The site on this bacteriophage protein from Burkholderiaceae posed a problem of mixed chemistry. Its helices presented hydrophobic side chains among polar and charged ones, beside a loop bearing arginine and lysine. A binder had to cover the greasy surface without stranding polar groups away from water.

Target: MLPNRLNSRIADVICQTIAEERSAADTTSPAWRERCEVAQVAMFTDSDRRIFLSSIAHRRGEAAANALEQSADALRTQAIFKLARKPS

Starting nanobody: QVQLQESGGGLVQAGGSLRLSCAASGTTFSILAVGWYRQAPGKERELVAGIVGVDTTIYADSVKSRFTISRDNAKNTVYLQMNSLKPEDTAVYYCAALLSDRRYRFYWGQGTQVTVSS

In silico complex, binder last:
Amino acid sequence: MLPNRLNSRIADVICQTIAEERSAADTTSPAWRERCEVAQVAMFTDSDRRIFLSSIAHRRGEAAANALEQSADALRTQAIFKLARKPS
Amino acid sequence: QVQLQESGGGLVQAGGSLRLSCAASGTTFSILAVGWYRQAPGKERELVAGIVGVDTTIYADSVKSRFTISRDNAKNTVYLQMNSLKPEDTAVYYCAALLSDRRYRFYWGQGTQVTVSS
Repeated sequence: MLPNRLNSRIADVICQTIAEERSAADTTSPAWRERCEVAQVAMFTDSDRRIFLSSIAHRRGEAAANALEQSADALRTQAIFKLARKPS
Repeated sequence: QVQLQESGGGLVQAGGSLRLSCAASGTTFSILAVGWYRQAPGKERELVAGIVGVDTTIYADSVKSRFTISRDNAKNTVYLQMNSLKPEDTAVYYCAALLSDRRYRFYWGQGTQVTVSS
């Protein structure tokens, strides 16, 4: 199956969001590295995301995987609703 | 043709409650995501609450704990329960829905007025 066009649009919004945040961030900080990982996970398909989060759970523990998933869900959900535009 | 219809708006005293409904008609596609947006005169529209799938929700900070979004898949309807209403909640409220069709765009309702008096 070809990549989902909706997922590509969501990923573009996530990248734009991160680019805007980057301009005001300390990009050498652990917090920024964590934010970039959240964005990466938010852009994954369901299967790639599950595989990645299982690796995080193994390497860093279930609590870290759960927190990463929650943050990625929030970012992806925000991006989905940024796609909405009222026709002018 | 797809139509979204908001209902449940009106005039209410501060501290009161309203329940908004958004019903989709003219389609057999399922709702993938629904957002409630509001726009006061002279202001940009803002997302108030959204639901993706069956249980993934998001809320604006200004309405957290006071508003609850929910959906009834059997009726293809999404609700916004608004409690502890404040005058600053006064706006036209719109629902916007992303359907499982091939357009990959949100469909918009016409809006319903909510007015909260002091």

Numbering runs sequentially along each chain, with no antibody scheme. Nothing was measured in a laboratory: the structures were computed, and each effect was judged from the predicted interface. All replacements were in the binder, and each mutant was compared with the parent sequence, the best design up to that point.

## Mutant 1

With Ala33Gly and Tyr104Phe, predicted binding got far worse. Ala33 in CDR1 had rested on target Phe81, while Tyr104 in CDR3 had lain against target Arg5 and Leu6, its backbone hydrogen-bonded to Arg9. The mutant could not be placed reliably. Losing the methyl group against Phe81 was a plausible cause, though neither replacement was tested alone.

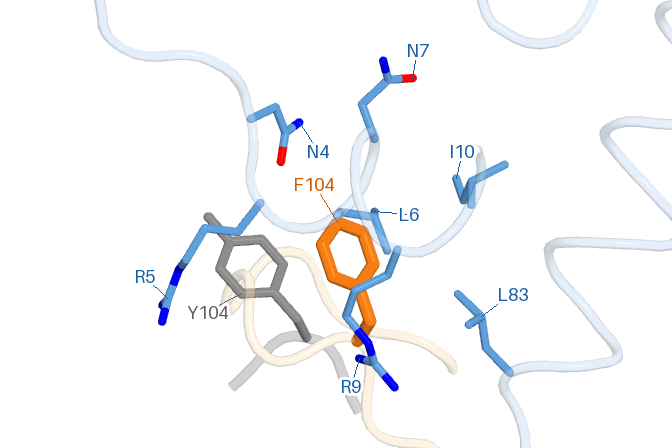
Tyr104Phe overlaid on the parent pose near target Arg5, Leu6 and Arg9, with the old side chain gray, the new one orange and target residues blue. The close-ups each come from a single predicted structure, whose polar contacts are dashed; the text goes by what most predictions agree on, which may be fewer bonds.

## Mutant 2

Together, Gly35Ala, Val52Ile, Thr56Ser and Phe106Gly greatly weakened the modelled association. Phe106 in CDR3 had covered target Ile80, Phe81, Leu83 and Ala84, and Val52 in CDR2 had met Ile80 and Phe81. Binder positions 35 and 56 had only grazed the target. No dependable complex emerged, perhaps because glycine left the hydrophobic patch uncovered.

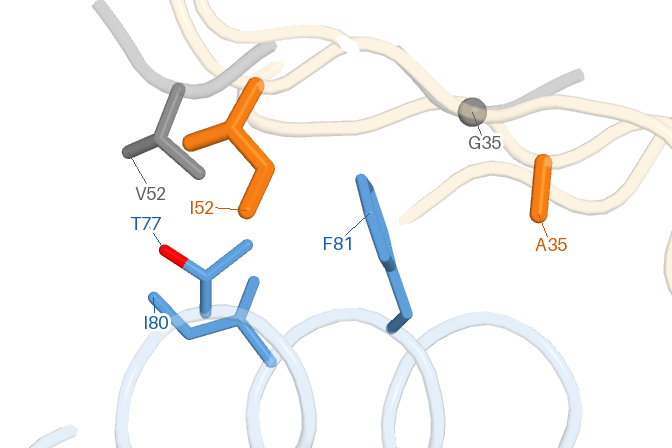
Val52Ile and Gly35Ala with target Thr77, Ile80 and Phe81.

## Mutant 3

For Gly35Thr and Leu98Asn, the computed verdict was much worse. Gly35 had sat at the edge of target Phe81, and Leu98 in CDR3 against target Leu6. The new pose was uncertain. Threonine may have crowded the ring, and a polar amide would be a poor partner for leucine.

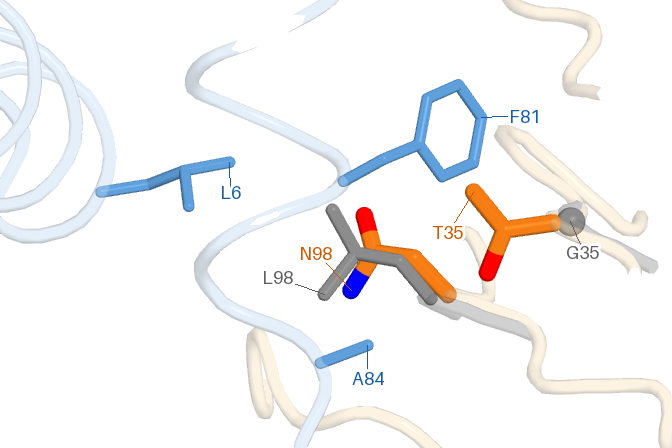
Leu98Asn and Gly35Thr overlaid on the parent pose near target Leu6, Phe81 and Ala84.

## Mutant 4

After Val34Ile, Gly50Leu, Ile51Val and Tyr104Trp, expected binding was far below that of the parent sequence. Binder positions 34, 50 and 51 had all skimmed target Phe81, and tryptophan enlarged the side chain facing target Arg5 and Leu6. No reliable pose was found, so crowding at either place remained conjecture.

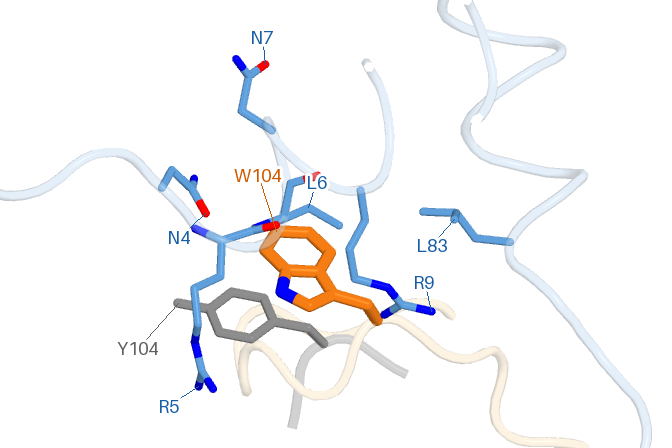
Tyr104Trp overlaid on the parent pose near target Arg5, Leu6 and Arg9.

## Mutant 5

With Thr28Ser, Asp55Ser, Leu99Phe and Tyr104Gly, the binder was predicted to hold the target about as before. The first three positions made no lasting contact in either form. Gly104 gave up the packing on target Arg5 and Leu6 but kept the backbone hydrogen bond to Arg9, suggesting that the ring was dispensable. The starting design remained the parent sequence.

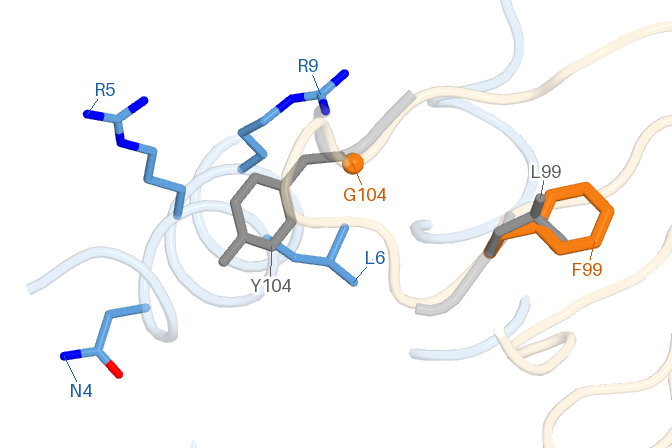
Tyr104Gly and Leu99Phe with target Arg5, Leu6 and Arg9.

## Mutant 6

When it came to Val34Met, Thr56Asn, Ile58Thr and Arg102Pro, predicted binding got better. In CDR2, Thr58 kept isoleucine's contact with target Thr77 but let go of Gln78 and Phe81, while Asn56 brushed target Asp73 as well as Thr77. Met34 still skimmed Phe81, and Pro102 lost a faint contact with target Arg5.

Elsewhere, binder Tyr37 gained packing on Phe81 and Val52 on Thr77, while Trp108 lost target Lys86. Polar residues may have suited this polar stretch of helix, but no single replacement could be credited. This mutant became the parent sequence.

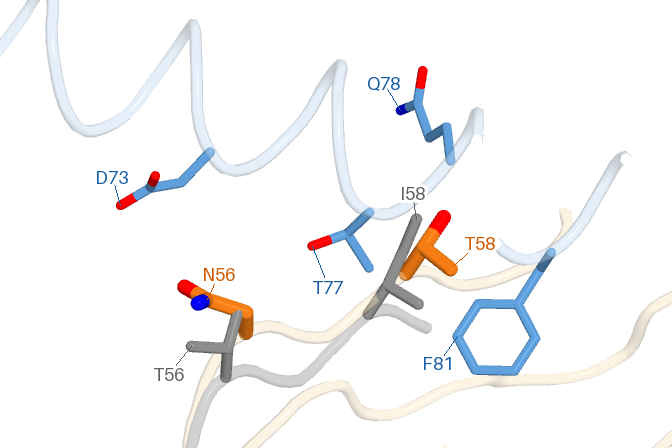
Ile58Thr and Thr56Asn with target Asp73, Thr77, Gln78 and Phe81.

## Mutant 7

Relative to the new parent sequence, Tyr104Gly and Arg105Glu strengthened the modelled association. Gly104 again shed the packing on target Leu6 and kept its backbone bond to Arg9. Arg105 had made no stable contact, whereas Glu105 formed a salt bridge with that same target arginine. Because Tyr104Gly had belonged to a neutral set earlier, the charge reversal was the likelier source of the gain. Both replacements were carried forward.

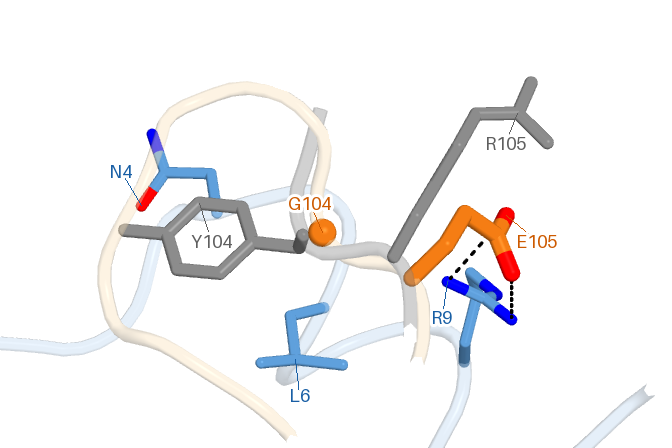
Tyr104Gly and Arg105Glu with target Asn4, Leu6 and Arg9.

## Mutant 8

The computed call on Ala33Pro, Val52Ile, Gly104Asn and Phe106Met was far worse. Binder residues 33, 52 and 106 had shared the target surface around Ile80 and Phe81, and Gly104 had bonded to Arg9. The mutant had no trustworthy pose. Those three packing positions stayed nonpolar, hinting that shape mattered too, although proline could also have distorted CDR1.

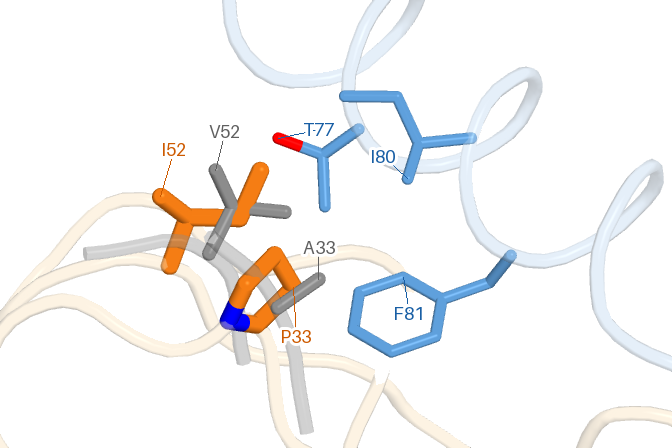
Val52Ile and Ala33Pro with target Thr77, Ile80 and Phe81.

## Mutant 9

Expected binding after Gly50Leu and Leu98Phe fell well short of the parent sequence. Leu50 now pressed on target Phe81, and Phe98 left target Leu6 for Ile10, Ile80 and Leu83. The pose shifted: binder Ala33 and Tyr37 lost their packing on Phe81, and Tyr37's hydrogen bond moved from the backbone of Phe81 to that of Ala84. Binder Leu32 reached target Ile80 and Tyr37 reached Pro87, but the added bulk seemed to have displaced a better fit.

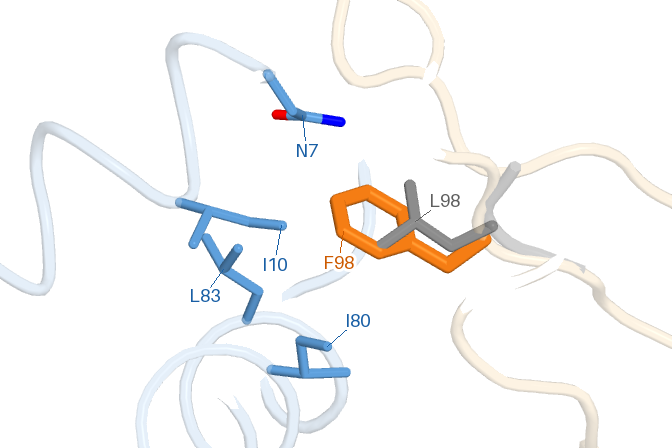
Leu98Phe with target Ile10, Ile80 and Leu83, the parent binder overlaid on the mutant's pose.

## Mutant 10

Carrying Leu32Tyr, Gly50Ser, Thr57Ser and Leu98Ala, the binder was predicted to bind much less avidly. Leu98 had packed on target Leu6, while binder residues 32, 50 and 57 had lightly touched Leu6, Phe81 and Thr77, respectively. No convincing placement resulted. Alanine may have been too short to reach Leu6, and even serine may have been too large at position 50.

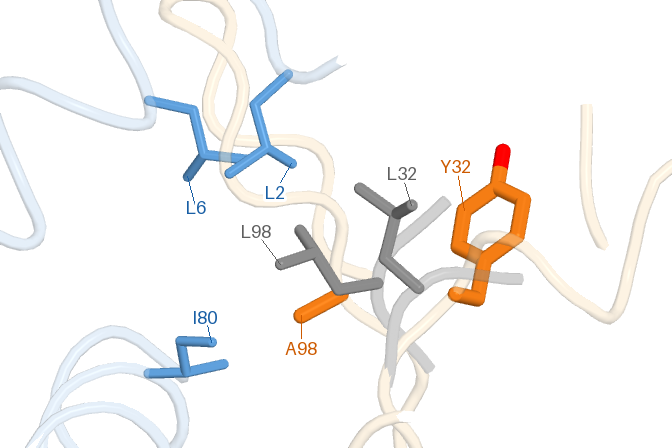
Leu98Ala and Leu32Tyr overlaid on the parent pose near target Leu2, Leu6 and Ile80.

## Mutant 11

With Leu32His and Leu98Ser, modelled binding got far worse. His32 settled against target Leu2, but Ser98 hardly reached Leu6. Binder Arg45, Phe106 and Trp108 also lost their packing on target Lys86, Phe81 and Pro87, respectively. The spread of these losses suggested that the original leucines, one or both, had helped seat the whole binder.

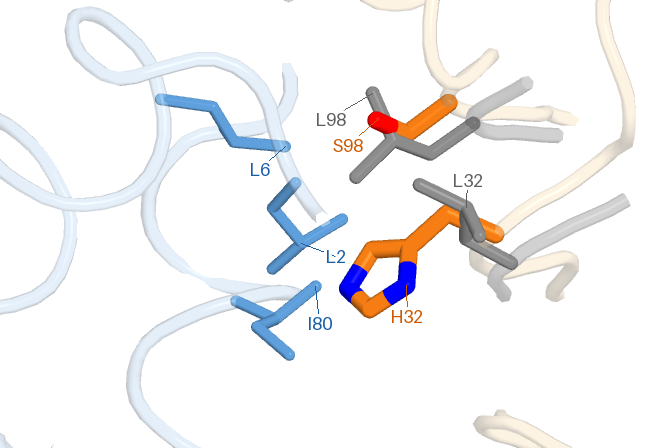
Leu32His and Leu98Ser with target Leu2, Leu6 and Ile80.

## Mutant 12

Thr58Gln and Phe106Trp weakened the predicted association. Gln58 traded threonine's contact with target Thr77 for packing on Gln78 and a hydrogen bond to its backbone. Trp106 covered target Ile80, Phe81, Leu83 and Ala84, just as phenylalanine had. These contacts did not explain the decline.

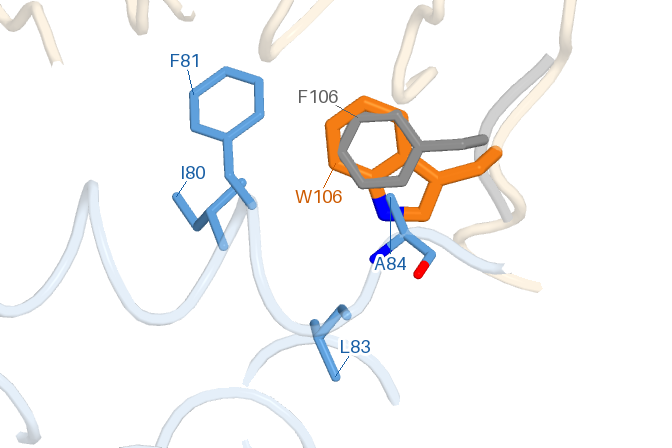
Phe106Trp with target Ile80, Phe81, Leu83 and Ala84.

## Mutant 13

For Met34Arg, Gly50Phe, Ile51Asp and Arg103Gln, the computed verdict was much worse. The first three positions had bordered target Phe81, while Arg103 had made no persistent contact. The complex could not be modelled with confidence. A ring at position 50 may have obstructed Phe81, and charges at 34 and 51, which usually face a nanobody's core, may have strained the fold.

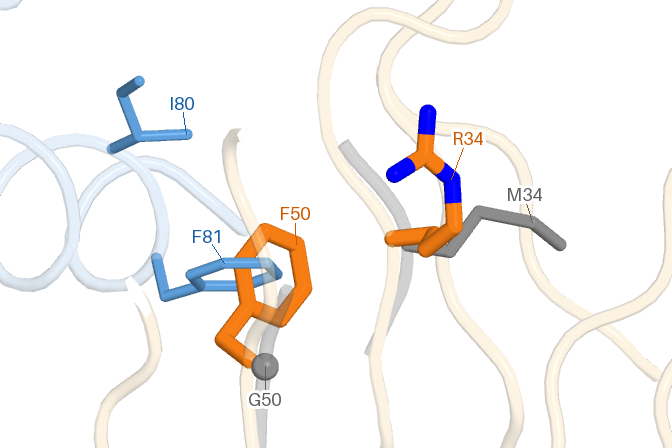
Gly50Phe and Met34Arg overlaid on the parent pose near target Ile80 and Phe81.

## Mutant 14

After Gly50Arg and Thr57Ser, expected binding was far poorer than that of the parent sequence. These CDR2 positions had only brushed target Phe81 and Thr77, yet the mutant found no secure pose. Serine was a mild change, so suspicion fell on the long, charged arginine. Like the earlier substitutes for Gly50, it may have filled space that Phe81 needed.

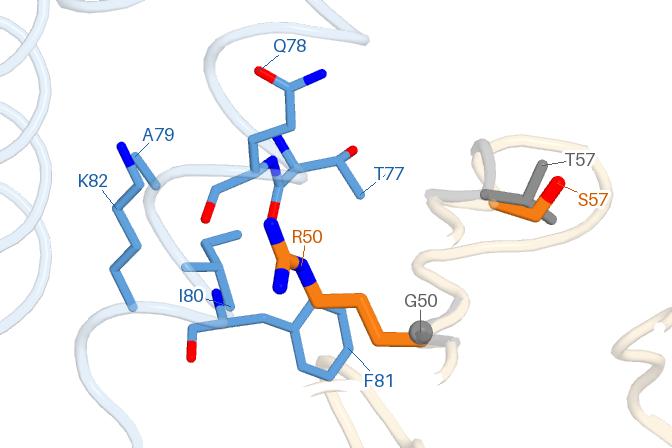
Gly50Arg and Thr57Ser overlaid on the parent pose near target Thr77, Ile80 and Phe81.

## Mutant 15

With Leu32Phe, Gly35Tyr, Leu98Phe and Arg103Tyr, the binder was modelled as binding far less avidly. Binder residues 32 and 98 had adjoined target Leu6, Gly35 had edged Phe81, and Arg103 had no regular partner. The pose was unresolved, plausibly because the new rings overfilled the spaces around Leu6 and Phe81.

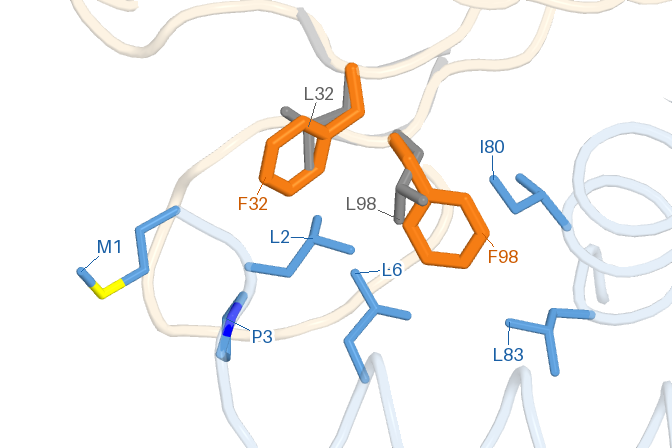
Leu98Phe and Leu32Phe overlaid on the parent pose near target Leu2, Leu6, Ile80 and Leu83.

## Mutant 16

When it came to Asn56Ser and Phe106Trp, predicted binding got much worse. Asn56, which packed on target Asp73 in the parent sequence, gave way to a serine hydrogen-bonded to Thr77. Trp106 again kept phenylalanine's partners. Both mutants carrying it had declined, so the larger ring may have fitted poorly, though the contacts showed no clear reason.

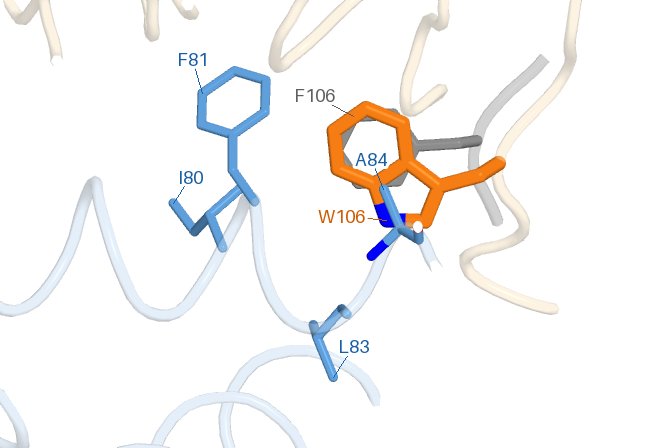
Phe106Trp beside target Ile80, Phe81, Leu83 and Ala84.

## What the predictions favored

The best design was mutant 7, carrying Val34Met, Thr56Asn, Ile58Thr, Arg102Pro, Tyr104Gly and Arg105Glu. It was predicted to bind far better than the starting nanobody, with moderate confidence in its interface.

Final sequence: QVQLQESGGGLVQAGGSLRLSCAASGTTFSILAMGWYRQAPGKERELVAGIVGVDNTTYADSVKSRFTISRDNAKNTVYLQMNSLKPEDTAVYYCAALLSDPRGEFYWGQGTQVTVSS

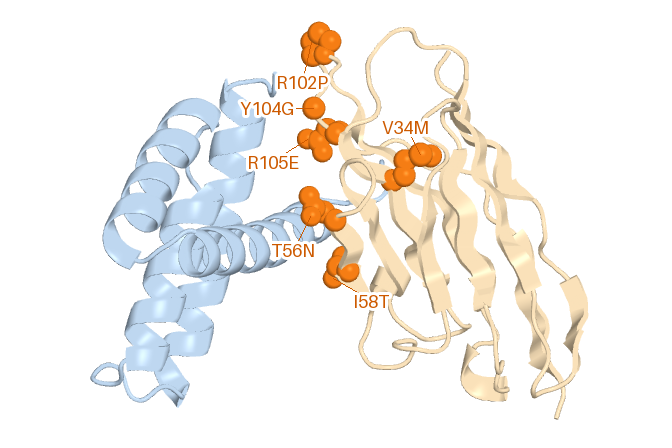
The final complex, with the target pale blue, the binder pale orange and side chains that differ from the start as orange spheres.

The predictions favored a close hydrophobic fit around target Ile80 and Phe81, supplied by binder Ala33, Tyr37, Leu47, Val52 and Phe106, with glycines at 35 and 50 apparently leaving room for the target's ring. Target Leu6 was best met by the medium-sized aliphatic Leu98. Framework Tyr37, Arg45 and Trp108, never varied, hydrogen-bonded to the target backbone at Phe81, Ala84 and Arg85, respectively, and packed along the loop.

At the margins, the models favored polar partners: Asn56 and Thr58 against target Asp73 and Thr77, and an acidic Glu105 for target Arg9, alongside a backbone bond from position 104 that needed no side chain.

Since replacements always came in groups, the cautions were inferences. The predictions argued against any side chain at 35 or 50, rings at 32, smaller, polar or aromatic substitutes for Leu98, and reshaping Ala33, Val52 or Phe106, even when the change offered new contacts.